Mutating a nanobody against a RelE/ParE family toxin

The target was a type II toxin-antitoxin system RelE/ParE family toxin from an Acidobacteriota bacterium.

Target sequence: MKSLPQVAGTRSTTSGESWTVAVVRLSSHARESYLRLARADRRLWLRVDRALDRLTETPEIGKPLSGPLLHHRSHRVGPVRIVYRIESNGGLTVLVLDIAQRGHVYRRS

Starting nanobody, numbered sequentially along the chain: EVQLVESGGGLVQAGESLRLSCAASGSIFFIRRMGWYRQPPGKQREGVAAISRFGRTKYAESVKGRFAISKANAKNTVYLQMNSLRPEDTAVYYCKVETIFGDYWGQGTQVTVSS

Predicted starting complex, target first:
Amino acid sequence: MKSLPQVAGTRSTTSGESWTVAVVRLSSHARESYLRLARADRRLWLRVDRALDRLTETPEIGKPLSGPLLHHRSHRVGPVRIVYRIESNGGLTVLVLDIAQRGHVYRRS
Amino acid sequence: EVQLVESGGGLVQAGESLRLSCAASGSIFFIRRMGWYRQPPGKQREGVAAISRFGRTKYAESVKGRFAISKANAKNTVYLQMNSLRPEDTAVYYCKVETIFGDYWGQGTQVTVSS
Repeated sequence: MKSLPQVAGTRSTTSGESWTVAVVRLSSHARESYLRLARADRRLWLRVDRALDRLTETPEIGKPLSGPLLHHRSHRVGPVRIVYRIESNGGLTVLVLDIAQRGHVYRRS
Repeated sequence: EVQLVESGGGLVQAGESLRLSCAASGSIFFIRRMGWYRQPPGKQREGVAAISRFGRTKYAESVKGRFAISKANAKNTVYLQMNSLRPEDTAVYYCKVETIFGDYWGQGTQVTVSS
């Protein structure tokens, strides 16, 4: 009879951690893009919308960016990218700055 | 803007049940999650139960098996069925609605469970 492997590493973690989830927010620009997408391409919009939910669960899934967009991340959803940053100020916020086709993202004033 | 109307709180004896409700109106299309938090006397506000717009539920460990969250999509209303109530469930209960544009909190409703 095979012996069972020893379970390694238990986390004795505390406090509300299992309850904490990130909150997603859209900037004014991202809001406009999101609403426009909902009208123009419902299937793609649904994929983007689900990706926003995934960001509340796993904010770090997007690729880190550099240069002018240092501390920002990009998450691809088909032909578009969600550009966002993660803010920690008493809570965890995913601030979405842009939702745009590749080649039209990363440049916002 | 989202407006919230809470109801269902009150005074009950241990072992009894209460049902809280929270009706959302206004910019409801953008709601992603609705839920309940509570603040016991002298303690910090803590999460109780939440339901996503796709129906996924989450419960605090202390209420699993006793409380049930549900949603009536046609009315944009979330309910918290609280069964087998205990004195330690005494708290002000708050409805919270999360949208991609902002979060909204209800005014709070008192639930008191006497032994």

Nothing here was measured: the structures were computed, and each mutation's effect was inferred from those predictions.

The first step changed the binder's arginine 33 to tyrosine, in CDR1, where the arginine rested against the target's Val21. The mutation was expected to leave the complex about as strong as before. In a shifted pose, the tyrosine met the target's Thr20 and hydrogen-bonded to its Asp53 and Thr56, while the binder's N-terminal stretch gained contacts too. None of this brought a net gain, and the starting design remained the incumbent.

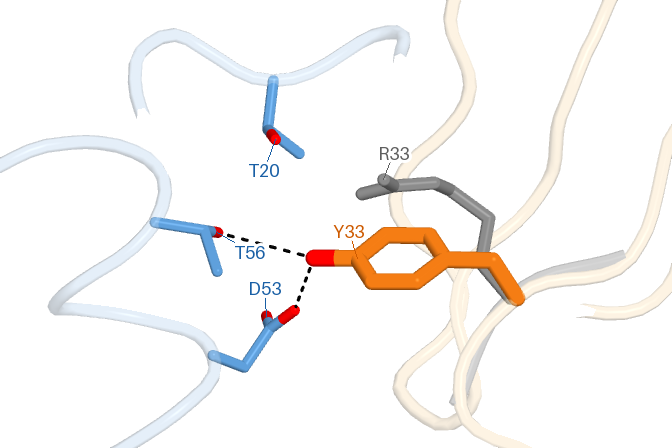
Arginine 33 to tyrosine near the target's Thr20, Asp53 and Thr56, with the old side chain gray, the new one orange and target residues blue. Dashes in these pictures mark polar contacts in a single prediction; the text follows the consensus of the predictions, so the two can differ.

Next came arginine 32 to histidine. This CDR1 arginine formed salt bridges with the target's helical Asp49 and Asp53 and hydrogen-bonded to the Asp49 backbone. As far as predicted binding went, the mutation was neutral, and it was not kept. Histidine lay against the target's Leu52 and Asp53, so ring packing may have made up for the lost salt bridges.

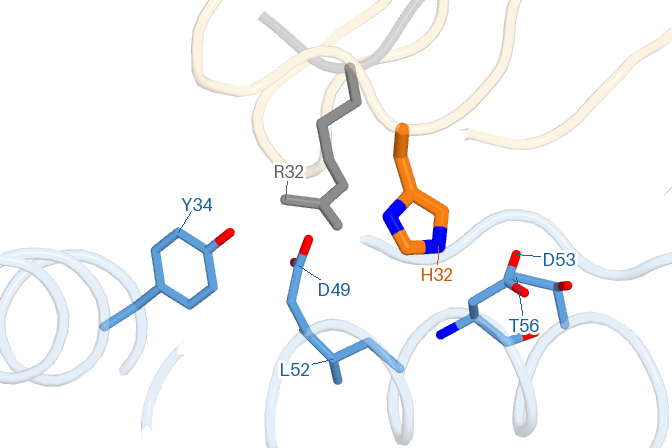
Arginine 32 to histidine, with the target's Asp49, Leu52 and Asp53.

The third step paired arginine 32 to tyrosine with aspartate 103 to glutamine, in CDR3, where the aspartate formed a salt bridge with the target's Arg25. The prediction: a worse binder. The complex could not be placed reliably. Giving up charge pairs in both loops may have been too much, but neither mutation could be blamed separately.

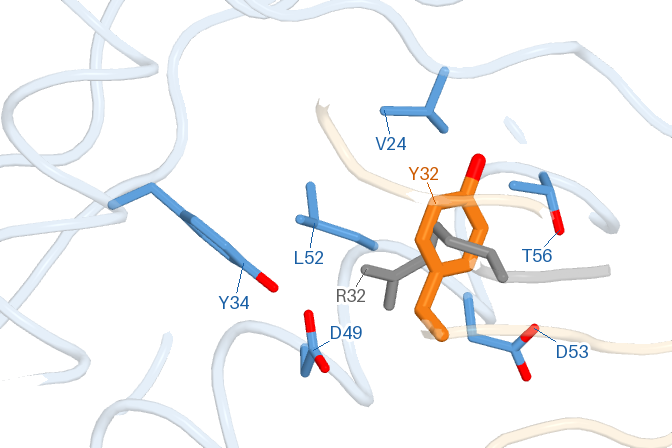
Arginine 32 to tyrosine, with the target's Tyr34, Asp49 and Asp53.

Arginine 32 to histidine then returned alongside phenylalanine 101 to aspartate, a CDR3 position that leaned on the target's Arg31. In the model, this variant engaged the target less strongly than the incumbent did, and its pose was uncertain. Since histidine alone had been neutral, suspicion fell on the aspartate, which perhaps removed useful nonpolar contact with the long arginine side chain.

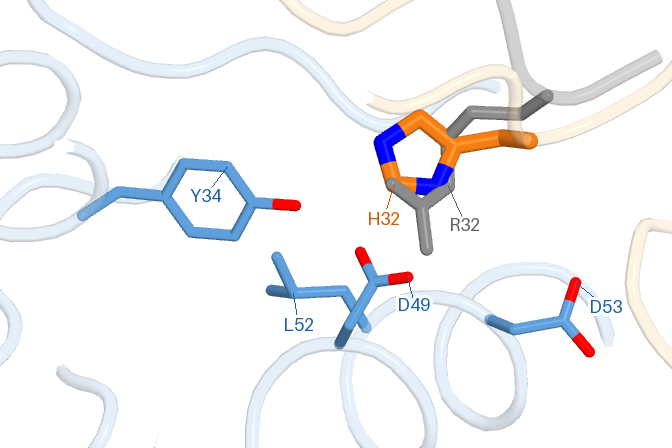
Arginine 32 to histidine, shown beside the target's Asp49, Leu52 and Asp53.

Arginine 32 to aspartate reversed the charge facing the target's Asp49 and Asp53. It left the predicted hold on the target far looser. No trustworthy pose emerged, but repulsion between neighboring carboxylates was a likely cause.

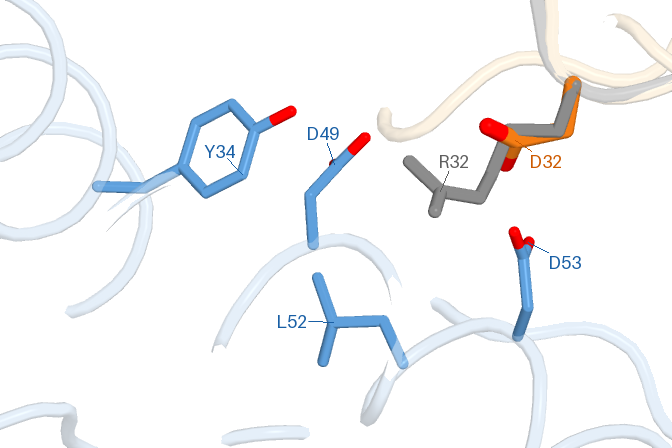
Arginine 32 to aspartate, laid onto the earlier pose near the target's Asp49 and Asp53.

The sixth step combined arginine 53 to glycine and phenylalanine 54 to leucine, in CDR2, with isoleucine 100 to leucine, in CDR3. The arginine had paired with the target's Asp49 and Asp53, and the phenylalanine had grazed that same Asp53. The isoleucine had touched the target's Tyr34 and Leu26, with a backbone hydrogen bond to the latter. This variant was predicted to bind more tightly and became the incumbent.

The pose moved, and the binder's Gly53 made little contact, while its Leu54 settled against the target's Asp53 and Arg54. The binder's Leu100 kept the old contacts and also reached the target's Val24 and Leu52. Fuller packing may have outweighed the lost salt bridges, though no single mutation could take the credit.

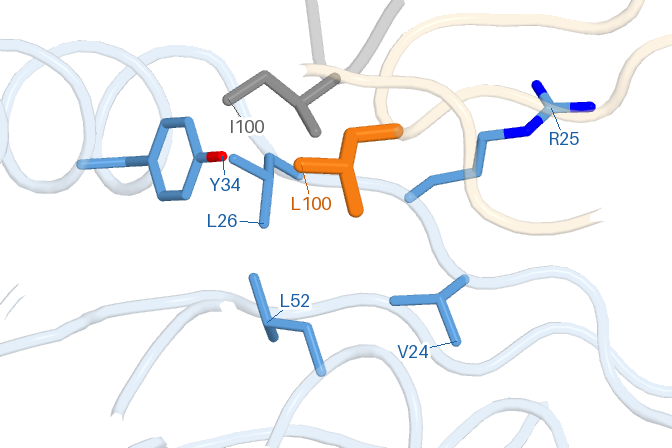
Isoleucine 100 to leucine among the target's Val24, Leu26, Tyr34 and Leu52.

Lysine 58 to tyrosine altered a CDR2 residue that now lay on the target's Val21. It was expected to strengthen the complex and was carried forward. The ring covered the target's Trp19 as well as Val21, plausibly suiting that nonpolar surface better than a charged chain. The pose also shifted, bringing the binder's framework Tyr37 against the target's Ser15 and Glu17.

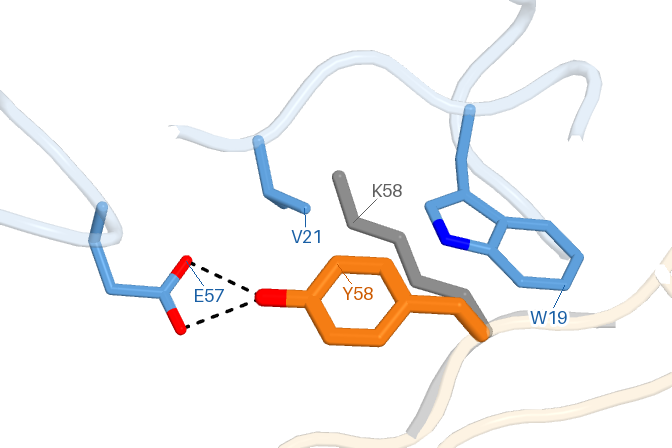
Lysine 58 to tyrosine, with the target's Trp19, Val21 and Glu57.

The eighth step made phenylalanine 29 to tyrosine, arginine 32 to valine and arginine 33 to threonine, all in CDR1. The phenylalanine only brushed the target's Tyr34 and Trp45. The binder's Arg32 held its salt bridges, and its Arg33 touched the target's Val21 and hydrogen-bonded to the Ala22 backbone. For predicted binding, the combination was strongly detrimental, with no dependable pose. A short valine at 32 may have supplied neither charge nor reach, but its effect was not isolated.

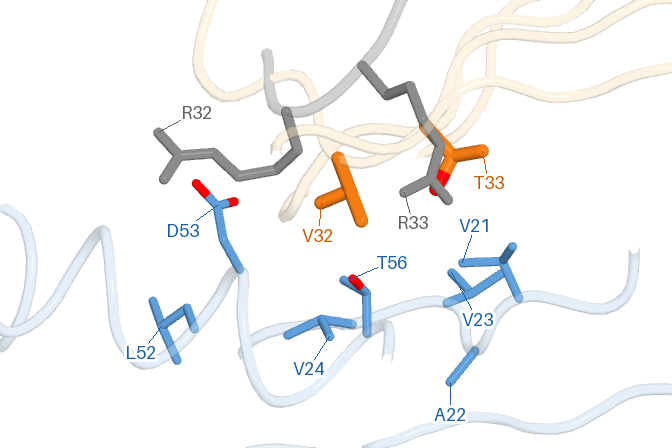
Arginine 32 to valine and arginine 33 to threonine, near the target's Val21, Ala22 and Asp53.

Arginine 33 to tyrosine was then tried on the current incumbent, where the arginine contacted the target's Val21 and Ala22. The forecast: essentially no change in binding. Tyrosine kept the Val21 contact and hydrogen-bonded to the target's Trp19, while the binder's Leu54 lost touch with the target's Arg50. The trade seemed even, and the arginine stayed.

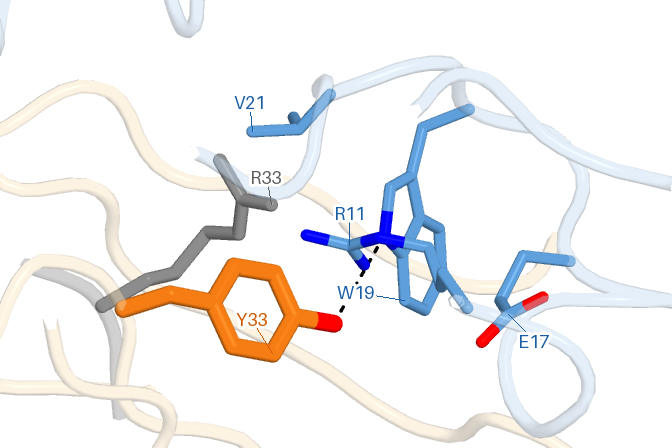
Arginine 33 to tyrosine beside the target's Trp19 and Val21.

Glycine 53 to glutamate added a side chain where the binder only skimmed the target's Asp53. The modelled variant engaged the target far less strongly than the incumbent did. Glutamate made little contact, the pose shifted, and the binder's Tyr37 left the target's Ser15 and Glu17. With arginine and glycine both workable here, negative charge beside an acidic patch was the likely problem.

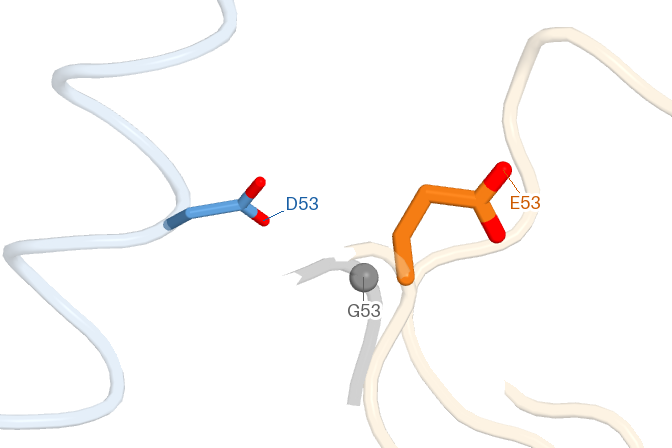
Glycine 53 to glutamate near the target's Asp53.

Tyrosine 59 to phenylalanine removed a hydroxyl from a CDR2 residue in slight contact with the target's Trp19. It left the predicted hold about as it was and was set aside. Phenylalanine only grazed the target's Ser18 and Trp19, suggesting that the hydroxyl had contributed little.

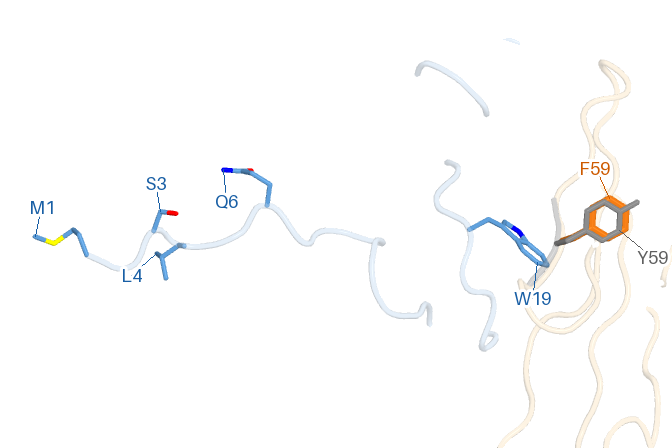
Tyrosine 59 to phenylalanine, with the target's Leu4, Gln6 and Trp19.

The twelfth step joined arginine 32 to asparagine with arginine 33 to glycine, replacing the residues that met the target's Asp49 and Asp53 and its Val21 and Ala22, respectively. This variant was predicted to bind far less tightly. Both new residues made only faint contact, and the binder's Tyr37 lost its partners as the pose moved. Together, the smaller residues probably left CDR1 with too little grip.

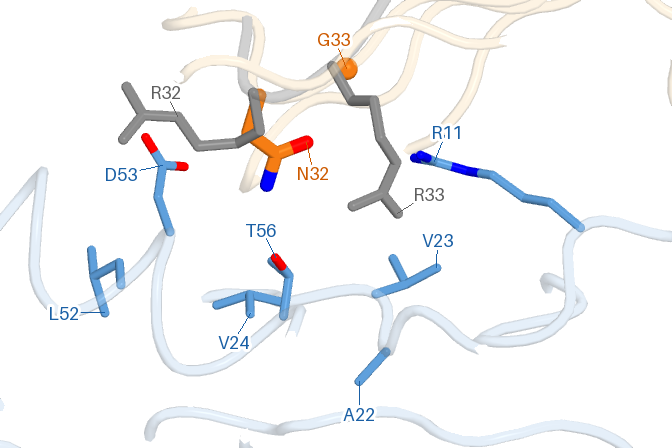
Arginine 32 to asparagine and arginine 33 to glycine, near the target's Arg11, Val24 and Asp53.

Arginine 33 to valine came next, with phenylalanine 101 to valine. The arginine still met the target's Val21 and Ala22, and the phenylalanine lay against its Leu26 and Arg31. The pair was expected to strengthen the complex, and both joined the incumbent. The binder's Val33 retained the target's Val21, and its Val101 retained the target's Arg31, while the binder's Tyr37 lost its contacts in a shifted pose. Compact nonpolar side chains evidently sufficed, but the contacts did not explain the gain.

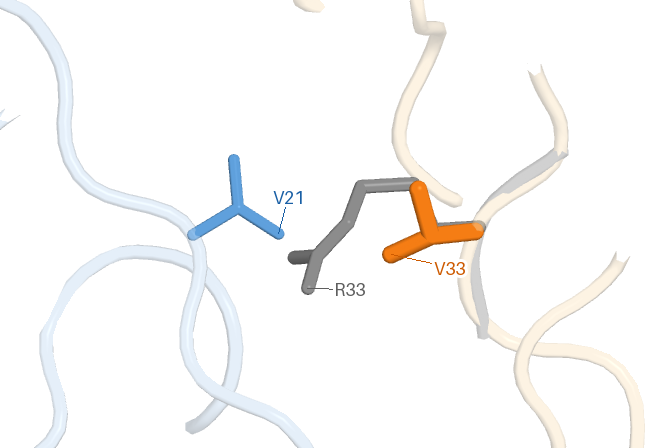
Arginine 33 to valine against the target's Val21.

The fourteenth step combined tyrosine 58 to serine with aspartate 103 to tryptophan. The tyrosine had covered the target's Trp19 and Val21, and the aspartate had paired with its Arg25. In terms of predicted binding, this was detrimental. Serine still touched Trp19 and hydrogen-bonded to the target's Thr20 backbone, but lost Val21, while tryptophan scarcely reached Arg25. In the altered pose, the binder's Glu98 paired with Arg25 instead, and its Arg32 lost the backbone hydrogen bond to the target's Asp49. Either mutation could have been responsible.

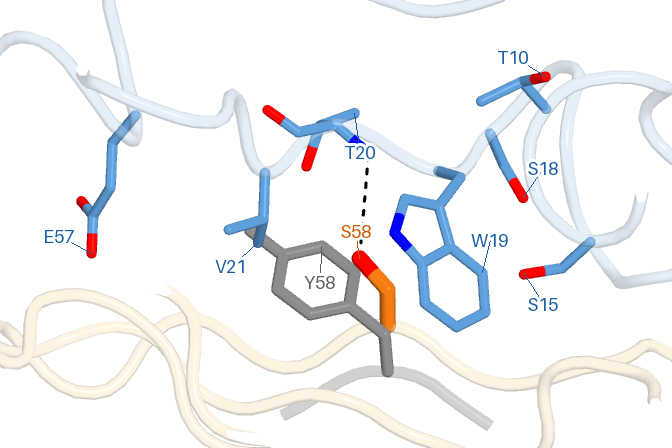
Tyrosine 58 to serine, with the target's Trp19, Thr20 and Val21.

Arginine 32 to glycine removed the side chain that bonded to the target's Asp49 and Asp53 and now also rested on its Thr56. The computed result: a far worse binder. The pose shifted, and glycine made only marginal contact with that Asp53. Unlike histidine, it offered no packing in place of the salt bridges, which may explain the difference.

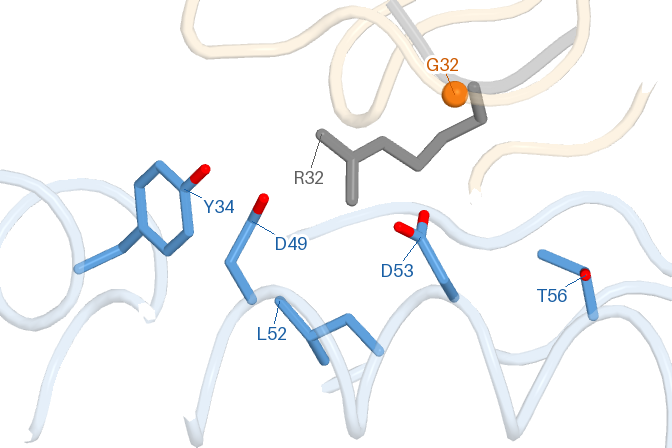
Arginine 32 to glycine, with the target's Asp49, Asp53 and Thr56.

Arginine 56 to tyrosine, in CDR2, was made together with aspartate 103 to tyrosine. The old residues formed salt bridges with the target's Glu57 and Arg25, respectively. In the prediction, the variant engaged the target less strongly than the incumbent did. The binder's Tyr56 still lay against Glu57, but its Tyr103 hardly met Arg25, which again paired with the binder's Glu98 as the pose moved. The lost charge pairs were a plausible cause, though their shares could not be separated.

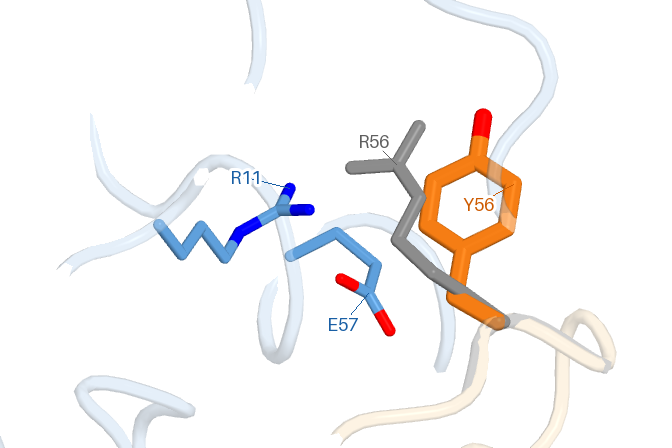
Arginine 56 to tyrosine, with the target's Arg11 and Glu57.

Serine 52 to threonine added a methyl group to a CDR2 residue hydrogen-bonded to the target's Glu57. It left the predicted hold tighter and was adopted. Threonine preserved the hydrogen bond and also nestled against Glu57, so the methyl probably added packing without disturbing the polar contact.

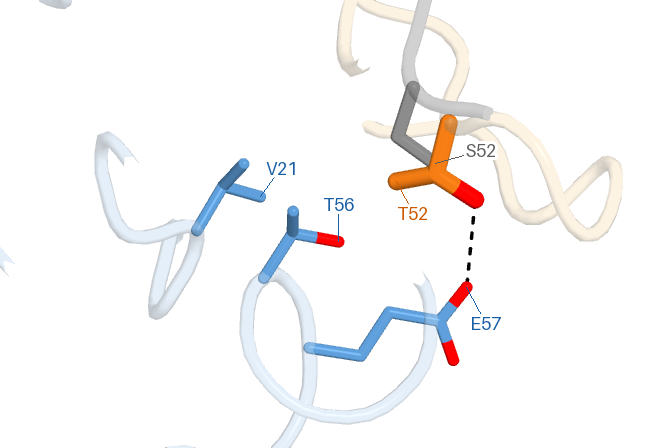
Serine 52 to threonine, with the target's Val21, Thr56 and Glu57.

Phenylalanine 30 to glutamine replaced a CDR1 ring seated against the target's helical Tyr34 and Leu35. Taken alone, this mutation was predicted to make binding much weaker. The pose changed, and glutamine merely brushed the target's Arg31. A flexible polar chain was presumably a poor cover for that hydrophobic patch.

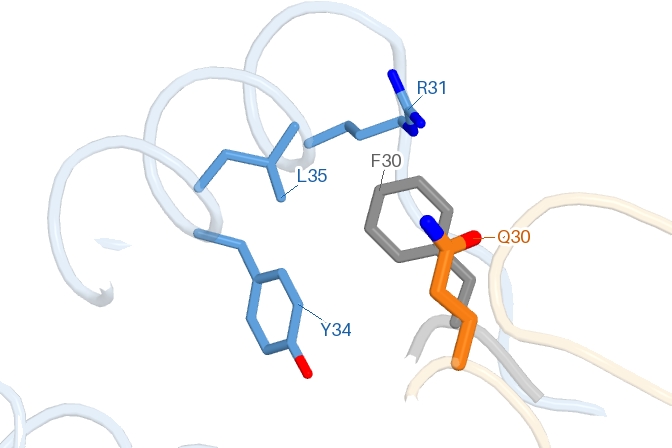
Phenylalanine 30 to glutamine near the target's Arg31, Tyr34 and Leu35.

The best design was therefore the incumbent from step seventeen, carrying Val33, Thr52, Gly53, Leu54, Tyr58, Leu100 and Val101. It had a confidently modelled interface and was predicted to bind far better than the starting nanobody.

Final sequence: EVQLVESGGGLVQAGESLRLSCAASGSIFFIRVMGWYRQPPGKQREGVAAITGLGRTYYAESVKGRFAISKANAKNTVYLQMNSLRPEDTAVYYCKVETLVGDYWGQGTQVTVSS

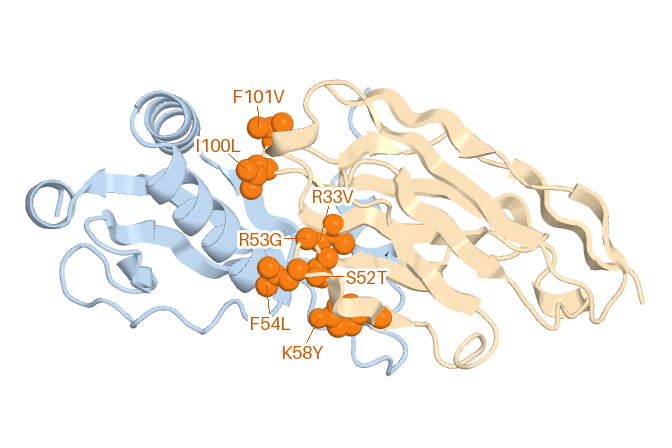
The final complex, with the target pale blue, the binder pale orange and the side chains that differ from the start as orange spheres.

For this target, the predictions favored a binder that covered the nonpolar patches and complemented the charges beside them. That meant phenylalanine at binder position 30 for the target's Tyr34 and Leu35, and tyrosine at 58 for its Trp19 and Val21. At binder position 32, arginine suited the target's Asp49 and Asp53, with histidine a tolerated substitute, while threonine at 52 gave the target's Glu57 both a hydrogen bond and packing.

With less direct evidence, because they changed only in combination, the predictions also favored leucine at binder position 100, between the target's Val24, Leu26, Tyr34 and Leu52, along with leucine at 54, a nonpolar residue at 101, arginine at 56 and aspartate at 103 facing the target's Arg25. Binder positions 33 and 59 had some latitude. The clearest things to avoid were acidic side chains at binder positions 32 and 53, a small residue at 32, and a polar replacement for the ring at 30.